Antibody design against the sporulation protein YqfC

An acidic protein surface poses a chemical problem: carboxylates give up water reluctantly, so a binder that covers them must supply hydrogen bonds or countercharges while also fitting the nonpolar groups between them. The site studied here, on the sporulation protein YqfC from Bacillota, was such a surface, and the binder was an antibody Fv.

Target sequence: MSDRFLENYHGKHVLIEMEGNIKIKGYVEDYNFGEDFDEEYDSICIRVDEIEAISDTEMKNIGEVICIYENEIISIYEI

Starting antibody: VH: EVQLQQSGPELVKPGASVKMSCKASGYDFTLSSMHWVKQKPGQGLEWIGYIDPYDGSTKYNEKFKGKATLTSDKSSSTAYMELSSLTSEDSAVYYCARGHLMAYWGQGTLVTVSA VL: DIVMTQSPATLSVTPGDRVSLSCRASQSIQMELHWYRQKSHESPRLLIKYASKLLSGIPSRFSGSGSGSDFTLSINSVEPEDVGVYYCQNTLTYPYTFGSGTKLEIK

Folding the sequences together gives this model.
């Protein structure tokens, strides 16, 4: 039985901290069930408003969508 | 088990409207977007848009604004698409598909527009 | 809109052949590229997500590669069951356009 704590953020604006000091502000527009893909973790899709990152390798533009797995999230909270 | 059951085929006249359904089961309907895709006979796939059943928000391919209207009903776990002002160019199979990655598809609804 | 260009339009092969299907985006879509196969009279089926991640249950003879604007779906040794039309799709930005498709058929 999976604990789907990320589902509580669907339809909300959030701030997410990820590894590598990456911070993403955006709107949670979709929820992906890990079991659909035989995967351990669920993910959420964020329409990006803002990204703060030290790394310069893969920057998303405002309005682009990124999907983030539960295990990639250090912290998430509604803003 | 996730299932998307679409409504049956429609034979309609030019200028009319048609509303088709996609009934979802096996998951929380409000958590995942529902996408709609057009496929004309013998042709490729065209993304129409999606609806987020959580709050009813929609995003449309500009090509289909004014042609397609997406709605949903949380209480019946059903997404709907209405096509207006039908022409022969609207004759196609229309699919619903769940989620950003569109991993689950309905069986399709055939719409035939014939004078 | 991001235009997804697939080539070739039709690919006729003999079982056991190695094949590669091309998908090019009109601008970078990073890794936000997914591959579907549609068999005759069926709904499309997702095969590969994020350019290279095979879905569970898809034979290992399938692989995906590429990033940015140039992507490839490869089948190491084609089997008769692999016939169908293959589509790529962008999900980086709206609209989530599909490519025109590559029809794979057996000679």
């Amino acid at each position: 039985m999976s604990d789907r704590f990320l589902e509580n953020y669907h339809g909300k604006h959030v701030l997410i901290e990820m590894e590598g000091n990456i911070k993403i502000k955006g709107y949670v527009e979709d929820y992906n069930f890990g079991e659909d893909f035989d995967e351990e973790y669920d993910s959420i899709c964020i329409r990006v408003d803002e990204i703060e990152a030290i790394s310069d390798t893969e920057m998303k533009n405002i309005g682009e969508v990124i999907c983030i797995y539960e295990n990639e999230i250090i912290s998430i909270y509604e803003i | 088990e996730v299932q998307l059951q679409q409504s049956g085929p429609e034979l309609v006249k030019p200028g009319a409207s048609v509303k088709m359904s996609c009934k979802a089961s096996g998951y929380d309907f409000t958590l995942s977007s529902m996408h709609w895709v057009k496929q004309k006979p013998g042709q490729g796939l065209e993304w129409i848009g999606y609806i987020d059943p959580y709050d009813g928000s929609t995003k449309y391919n500009e090509k289909f604004k004014g042609k397609a209207t997406l709605t949903s009903d949380k209480s019946s776990s059903t997404a709907y698409m209405e096509l207006s002002s039908l022409t022969s160019e609207d004759s196609a199979v229309y699919y619903c598909a769940r989620g950003h990655l569109m991993a689950y598809w309905g069986q399709g609804t055939l719409v035939t527009v014939s004078a | 809109d991001i235009v997804m260009t697939q080539s070739p339009a039709t690919l006729s092969v003999t079982p056991g052949d190695r094949v590669s299907l091309s998908c090019r985006a009109s601008q970078s879509i990073q890794m936000e590229l997914h591959w579907y196969r549609q068999k005759s009279h069926e709904s499309p089926r997702l095969l590969i997500k994020y350019a290279s991640k095979l879905l569970s249950g898809i034979p290992s003879r399938f692989s995906g590669s590429g990033s940015g604007s140039d992507f490839t779906l490869s089948i190491n040794s084609v089997e008769p069951e692999d016939v169908g039309v293959y589509y790529c799709q962008n999900t980086l930005t709206y609209p989530y356009t599909f490519g025109s498709g590559t029809k794979l058929e057996i000679k």

Binder residues carry HC for heavy chain or LC for light chain, and residues without a prefix belong to the target. Numbering runs sequentially along each chain, not by an antibody scheme. Nothing was measured in a laboratory: every structure was computed, and every effect was judged from the predicted interface.

In the starting model, the heavy-chain loops met the target strand carrying E29, D30 and Y31 and reached across to helical D36 and F37. The light chain faced E39, K60, E64 and V65.

Mutant 1. HC Y54S, HC H100Y and LC Y96F together produced looser predicted binding than the starting design. Serine lost the ring's packing on G11, and LC F96 only grazed V65. HC Y100, in CDR-H3, kept the backbone hydrogen bond to D30 and added a bond to E29, but no longer packed on C67. The lost packing may have outweighed the new bond. The swaps were dropped.

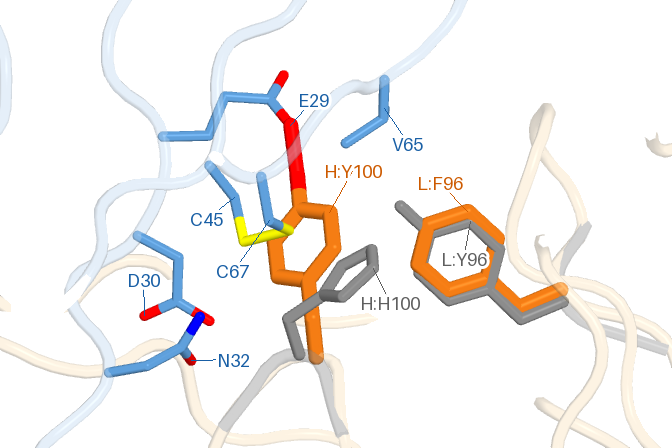
HC H100Y and LC Y96F near target E29, D30, C45, V65 and C67, with old side chains gray, new ones orange and target residues blue. The close-ups each come from a single predicted structure, whose polar contacts are dashed; the text counts only contacts that most of the models share.

Mutant 2. If HC S32D, HC Y54F and HC G99R were introduced, binding was predicted to weaken greatly. No reliable complex emerged. HC S32 had hydrogen-bonded to the Y31 backbone, HC Y54 had rested on G11, and HC G99 had lain beside D30. An added carboxylate near an acidic strand, or a bulky arginine replacing glycine, could each have been responsible.

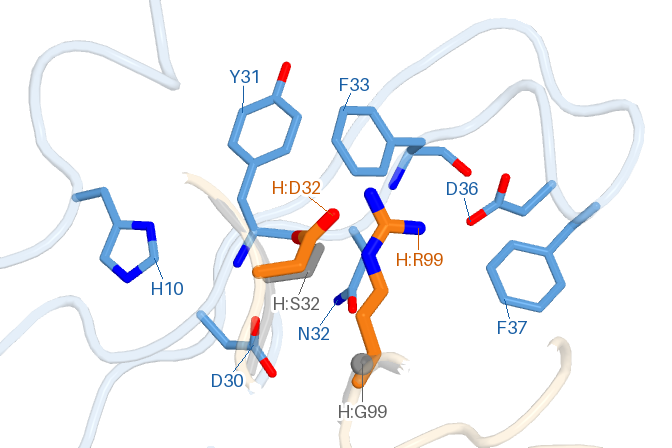
HC G99R and HC S32D laid onto the earlier pose, near target D30, Y31 and N32.

Mutant 3. Our model suggested that HC L31V, HC D52N and HC D55T severely hindered recognition. The placement of the antibody became uncertain. Previously, HC L31 in CDR-H1 had packed on E7, Y31 and F33, while the two CDR-H2 aspartates had hydrogen-bonded to H10 and Y27. With all three changed, no single cause could be assigned.

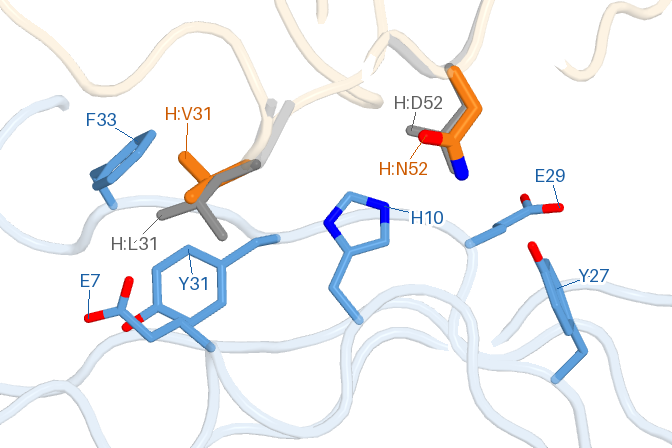
HC L31V and HC D52N laid onto the earlier pose, near target E7, H10, Y27, Y31 and F33.

Mutant 4. After HC T30N and LC Y50M, the binder was predicted to bind more loosely. HC position 30 skimmed H10 with either side chain, while methionine gave up the faint contacts of LC Y50 with C67 and Y69. The bond from HC S32 to the Y31 backbone also disappeared. These small changes did not clearly explain the decline.

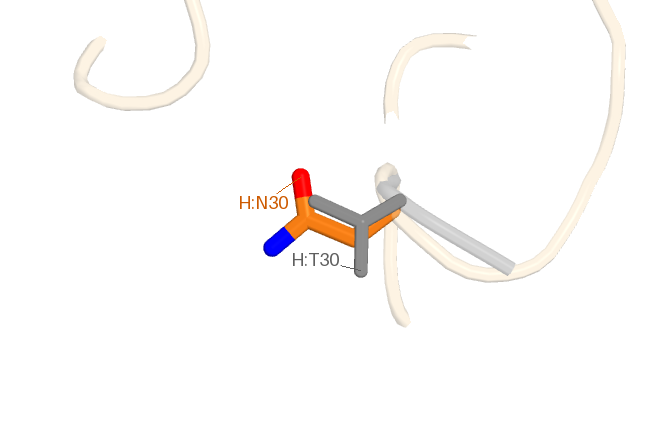
HC T30N, with no target residue close enough to be drawn.

Mutant 5. The HC Y27F and HC D52N form was predicted to perform on a par with the best design so far, still the starting antibody. HC F27 lost the tyrosine's packing on F33, whereas HC N52 hydrogen-bonded to both H10 and Y27. The pair was not kept, but it showed that HC D52N could be tolerated, pointing toward the other swaps, or their combination, in mutant 3.

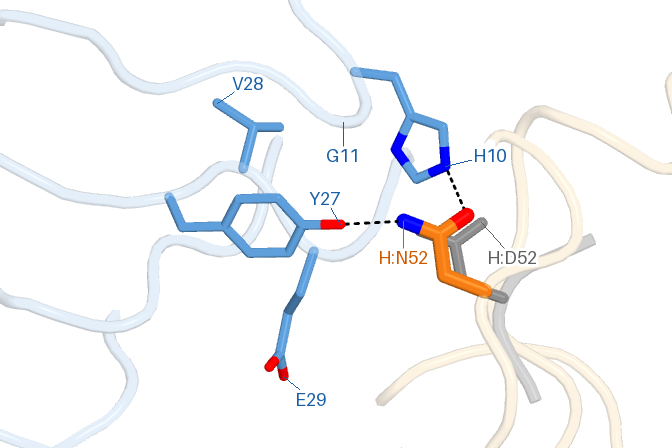
HC D52N near target H10, Y27 and E29.

Mutant 6. When HC L31A, HC S33R and HC D52G were modeled, the complex was strongly destabilized. It had no dependable geometry. The swaps removed side chains that had packed around Y31 and H10, and replaced a serine that had bonded to D30 through both backbone and hydroxyl. Arginine suited the local charge but may have been too long for that close approach.

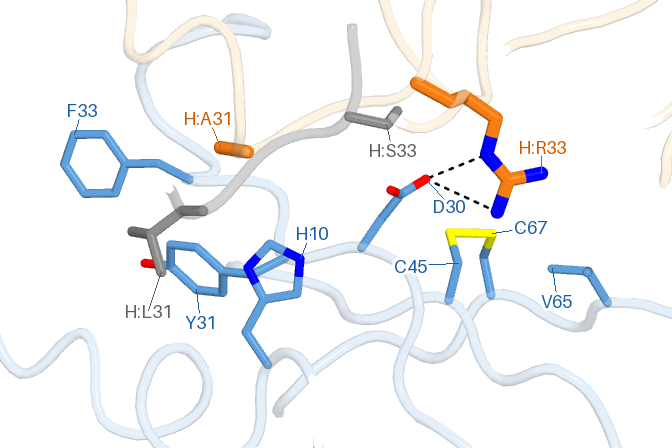
HC L31A and HC S33R near target H10, D30, Y31 and F33.

Mutant 7. HC Y50W with HC L101S produced much looser predicted binding than the best design so far. The model could not settle on a complex. Tryptophan lacked the hydroxyl with which HC Y50 had bonded to E29, and serine offered little to replace the leucine against F37. Either loss might have mattered.

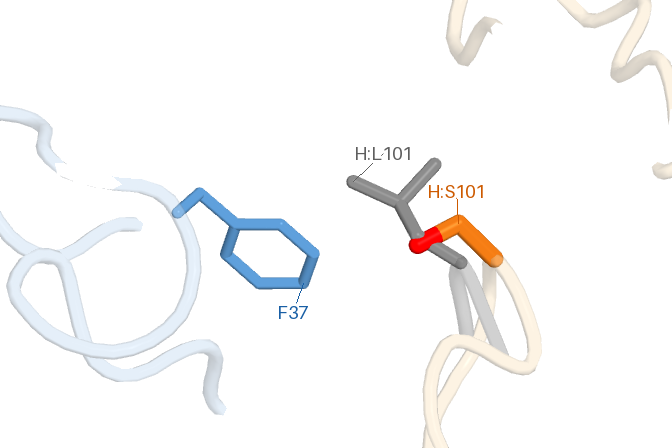
HC L101S beside target F37.

Mutant 8. With HC D55M and LC Y50I introduced, binding was expected to weaken. Methionine traded a hydrogen bond to Y27 for packing on G11, isoleucine made no lasting contact, and the salt bridge from LC E32 to K60 was lost. As in mutant 4, replacing LC Y50 accompanied a decline, although neither mutant isolated it.

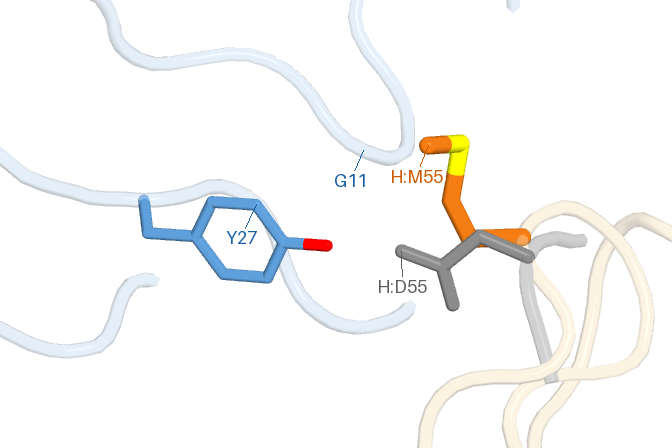
HC D55M near target G11 and Y27.

Mutant 9. Our model suggested that LC Y94F enhanced recognition. Removing the hydroxyl from this CDR-L3 residue ended its hydrogen bond to E29, and the ring packed on E64 instead. HC Y50 gained packing on E29 and HC T30 a backbone bond to H10, while HC S32 and HC D52 each lost a hydrogen bond. Perhaps the ring sat better once untethered from E29, which still had a partner. This became the best design so far.

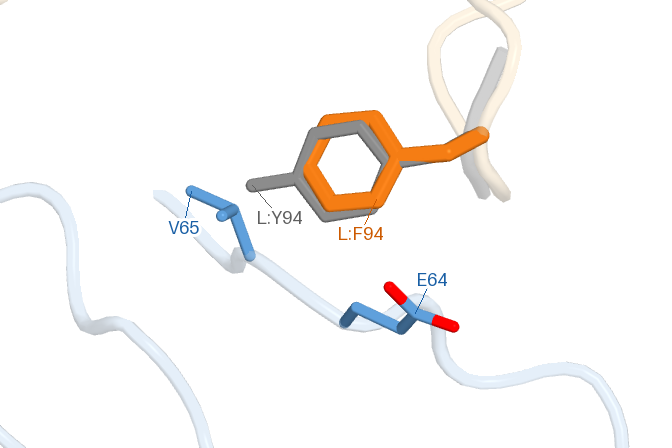
LC Y94F near target E64 and V65, with the old binder laid onto the new pose.

Mutant 10. After HC L31S, HC A103V and LC Q30N, the binder was predicted to bind tighter. Serine gave up packing on H10 and F33 but preserved the backbone pairing with Y31. The larger HC V103 stayed against F37, which gained HC R98 and HC Y104 as neighbors while losing HC L101. The hydrogen bond from LC position 30 moved from the E58 backbone to that of T57. Better enclosure of F37 was a plausible cause, though no swap was isolated. All three were carried forward.

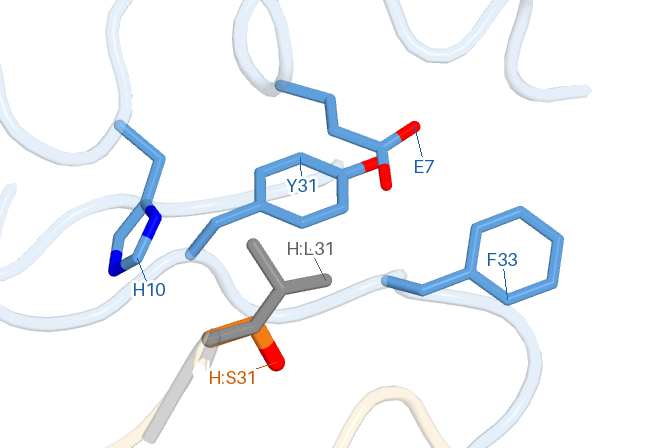
HC L31S near target E7, H10, Y31 and F33.

Mutant 11. The HC S33R and HC Y104L form was predicted to perform far worse than the best design so far. Arginine formed a salt bridge with E29, but the side-chain bond to D30 vanished, the antibody shifted, and HC Y50 left E29. Leucine lost the tyrosine's contacts with D36 and F37. As in mutant 6, arginine may have been too large here.

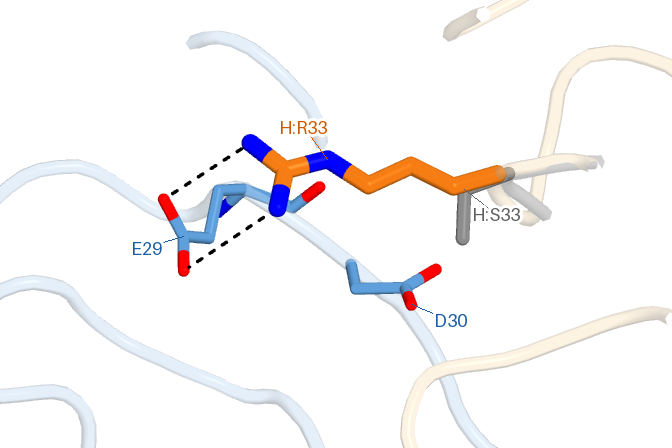
HC S33R near target E29 and D30, with the old binder laid onto the new pose.

Mutant 12. When HC Y50K, HC D55I and LC S56N were modeled, the complex was greatly destabilized. Lysine replaced the ring's packing and hydrogen bond on E29 with a salt bridge, and the binding position moved. Isoleucine remained marginal to Y27, and asparagine lost the serine's bond to D38. Again, a new ion pair apparently did not repay the contacts surrendered.

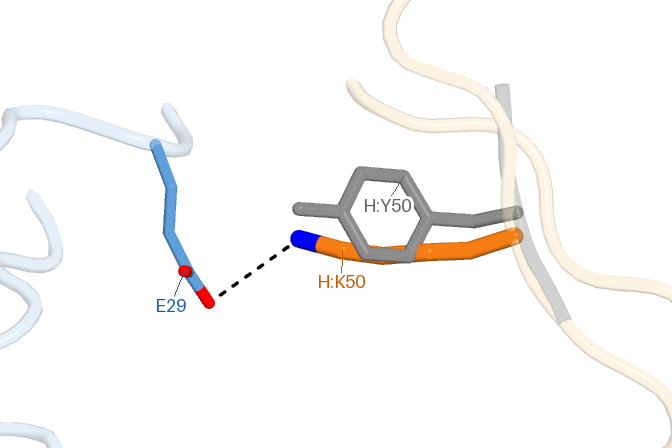
HC Y50K beside target E29, with the old binder laid onto the new pose.

Mutant 13. LC K49R alone produced much looser predicted binding than the best design so far. This framework position kept its salt bridge to E39 and gained packing on F37, but lost its hydrogen bond to Y69. The bond from HC Y104 to the D36 backbone and the bridge from LC E32 to K60 also broke. The broader guanidinium group probably disturbed a fit that suited lysine.

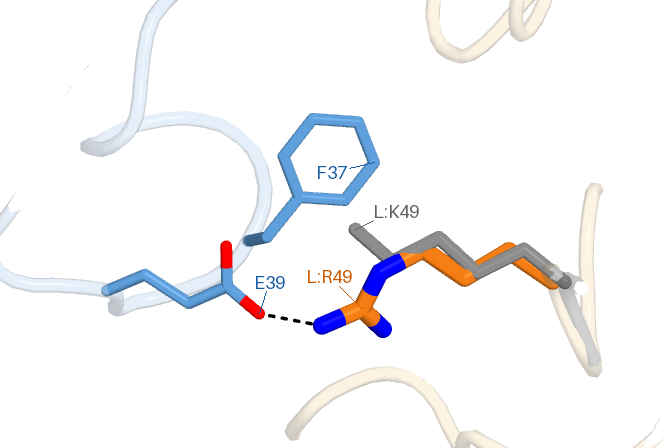
LC K49R near target F37 and E39, with the old binder laid onto the new pose.

Mutant 14. If HC Y27D, HC S32D and LC K49E were introduced, binding was predicted to weaken sharply. No trustworthy arrangement was found. The original side chains had lain near D36, beside E29 and D30, and paired with E39, respectively. Each swap thus put negative charge near negative charge, making repulsion a reasonable inference.

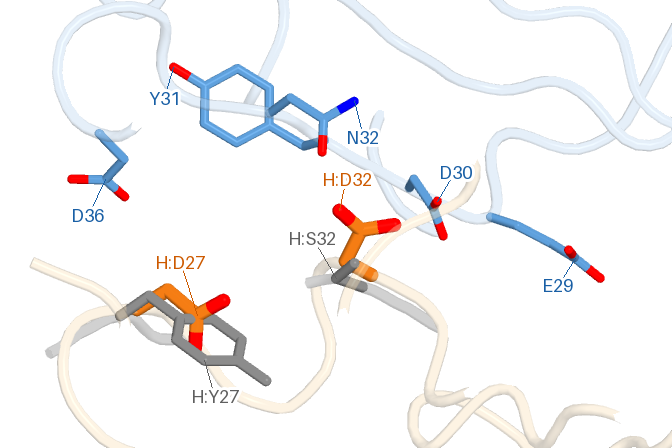
HC S32D and HC Y27D laid onto the earlier pose, near target E29, D30 and D36.

Mutant 15. Our model suggested that HC R98K left recognition about the same. Arginine, at the base of CDR-H3, had formed a salt bridge with D36 and packed on F37, whereas lysine only brushed Y31 and N32. Those contacts appeared dispensable, at least with the positive charge retained. The swap was not kept.

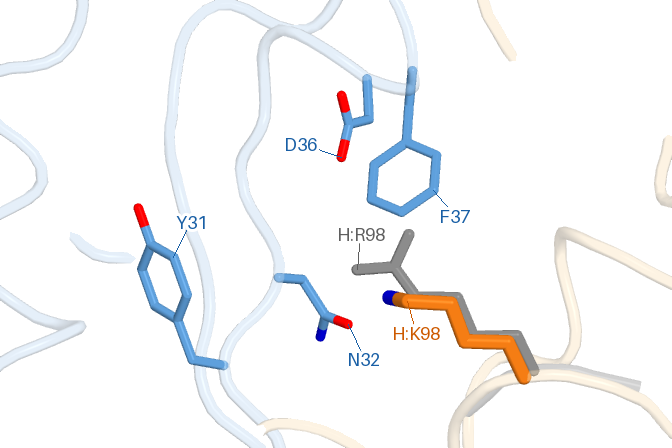
HC R98K near target Y31, N32, D36 and F37.

Mutant 16. After HC H100V, the binder was expected to bind far more loosely. No convincing complex remained. Histidine had hydrogen-bonded to E29, packed on C45 and V65, and bonded through its backbone to D30. Short, branched valine could offer neither the ring nor its polar nitrogens, which probably explained the loss.

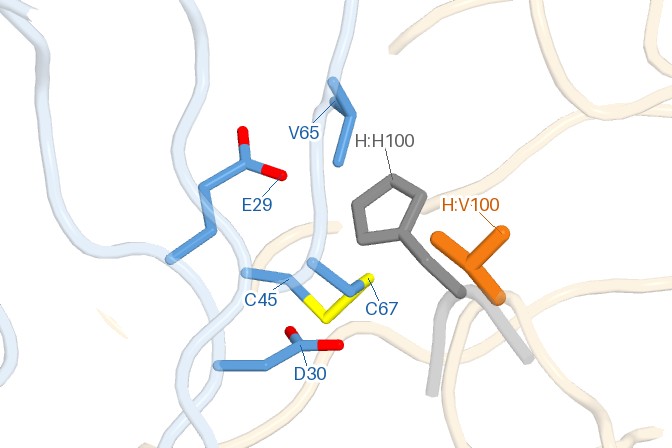
HC H100V laid onto the earlier pose, near target E29, D30, C45, V65 and C67.

Mutant 17. The HC S33T and HC D52N form was predicted to perform better than the best design so far. Threonine kept both bonds to D30 and added packing on E29. Asparagine made only slight contacts but removed a negative charge that now lay close to E29, unlike in the starting design used for mutant 5. HC D55 also regained its bond to Y27. Either swap could have contributed, and both were kept.

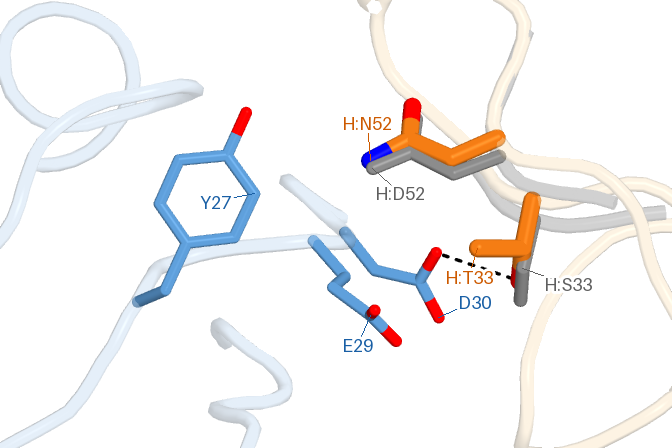
HC S33T and HC D52N near target Y27, E29 and D30.

The best design overall carried HC L31S, HC S33T, HC D52N, HC A103V, LC Q30N and LC Y94F. Its modeled interface was confident, and it was predicted to bind far better than the starting antibody.

Final antibody: VH: EVQLQQSGPELVKPGASVKMSCKASGYDFTSSTMHWVKQKPGQGLEWIGYINPYDGSTKYNEKFKGKATLTSDKSSSTAYMELSSLTSEDSAVYYCARGHLMVYWGQGTLVTVSA VL: DIVMTQSPATLSVTPGDRVSLSCRASQSINMELHWYRQKSHESPRLLIKYASKLLSGIPSRFSGSGSGSDFTLSINSVEPEDVGVYYCQNTLTFPYTFGSGTKLEIK

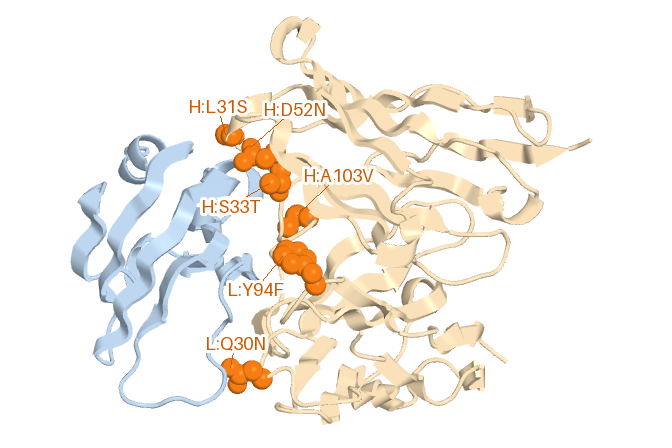
The whole final complex, with the target pale blue, the binder pale orange and side chains that differ from the start as orange spheres.

The predictions favored fitted hydrogen-bonding groups along the target's acidic strand: a small hydroxyl side chain at HC 33 for D30, tyrosine at HC 50 for E29, and histidine at HC 100 reaching E29, C45 and V65. Backbone bonds from HC 30 and HC 31 held H10 and Y31. Elsewhere the predictions favored lysine at LC 49 for E39 and Y69, HC V103 and HC Y104 around F37, and phenylalanine at LC 94 against V65.

Single swaps gave the firmest evidence, supporting LC K49, HC H100 and LC F94. The combined swaps suggested a neutral amide at HC 52 and argued against new carboxylates facing the acidic patches or long cations at HC 33 and HC 50. On this target, the predictions favored charge complementarity only where the side chain also fitted.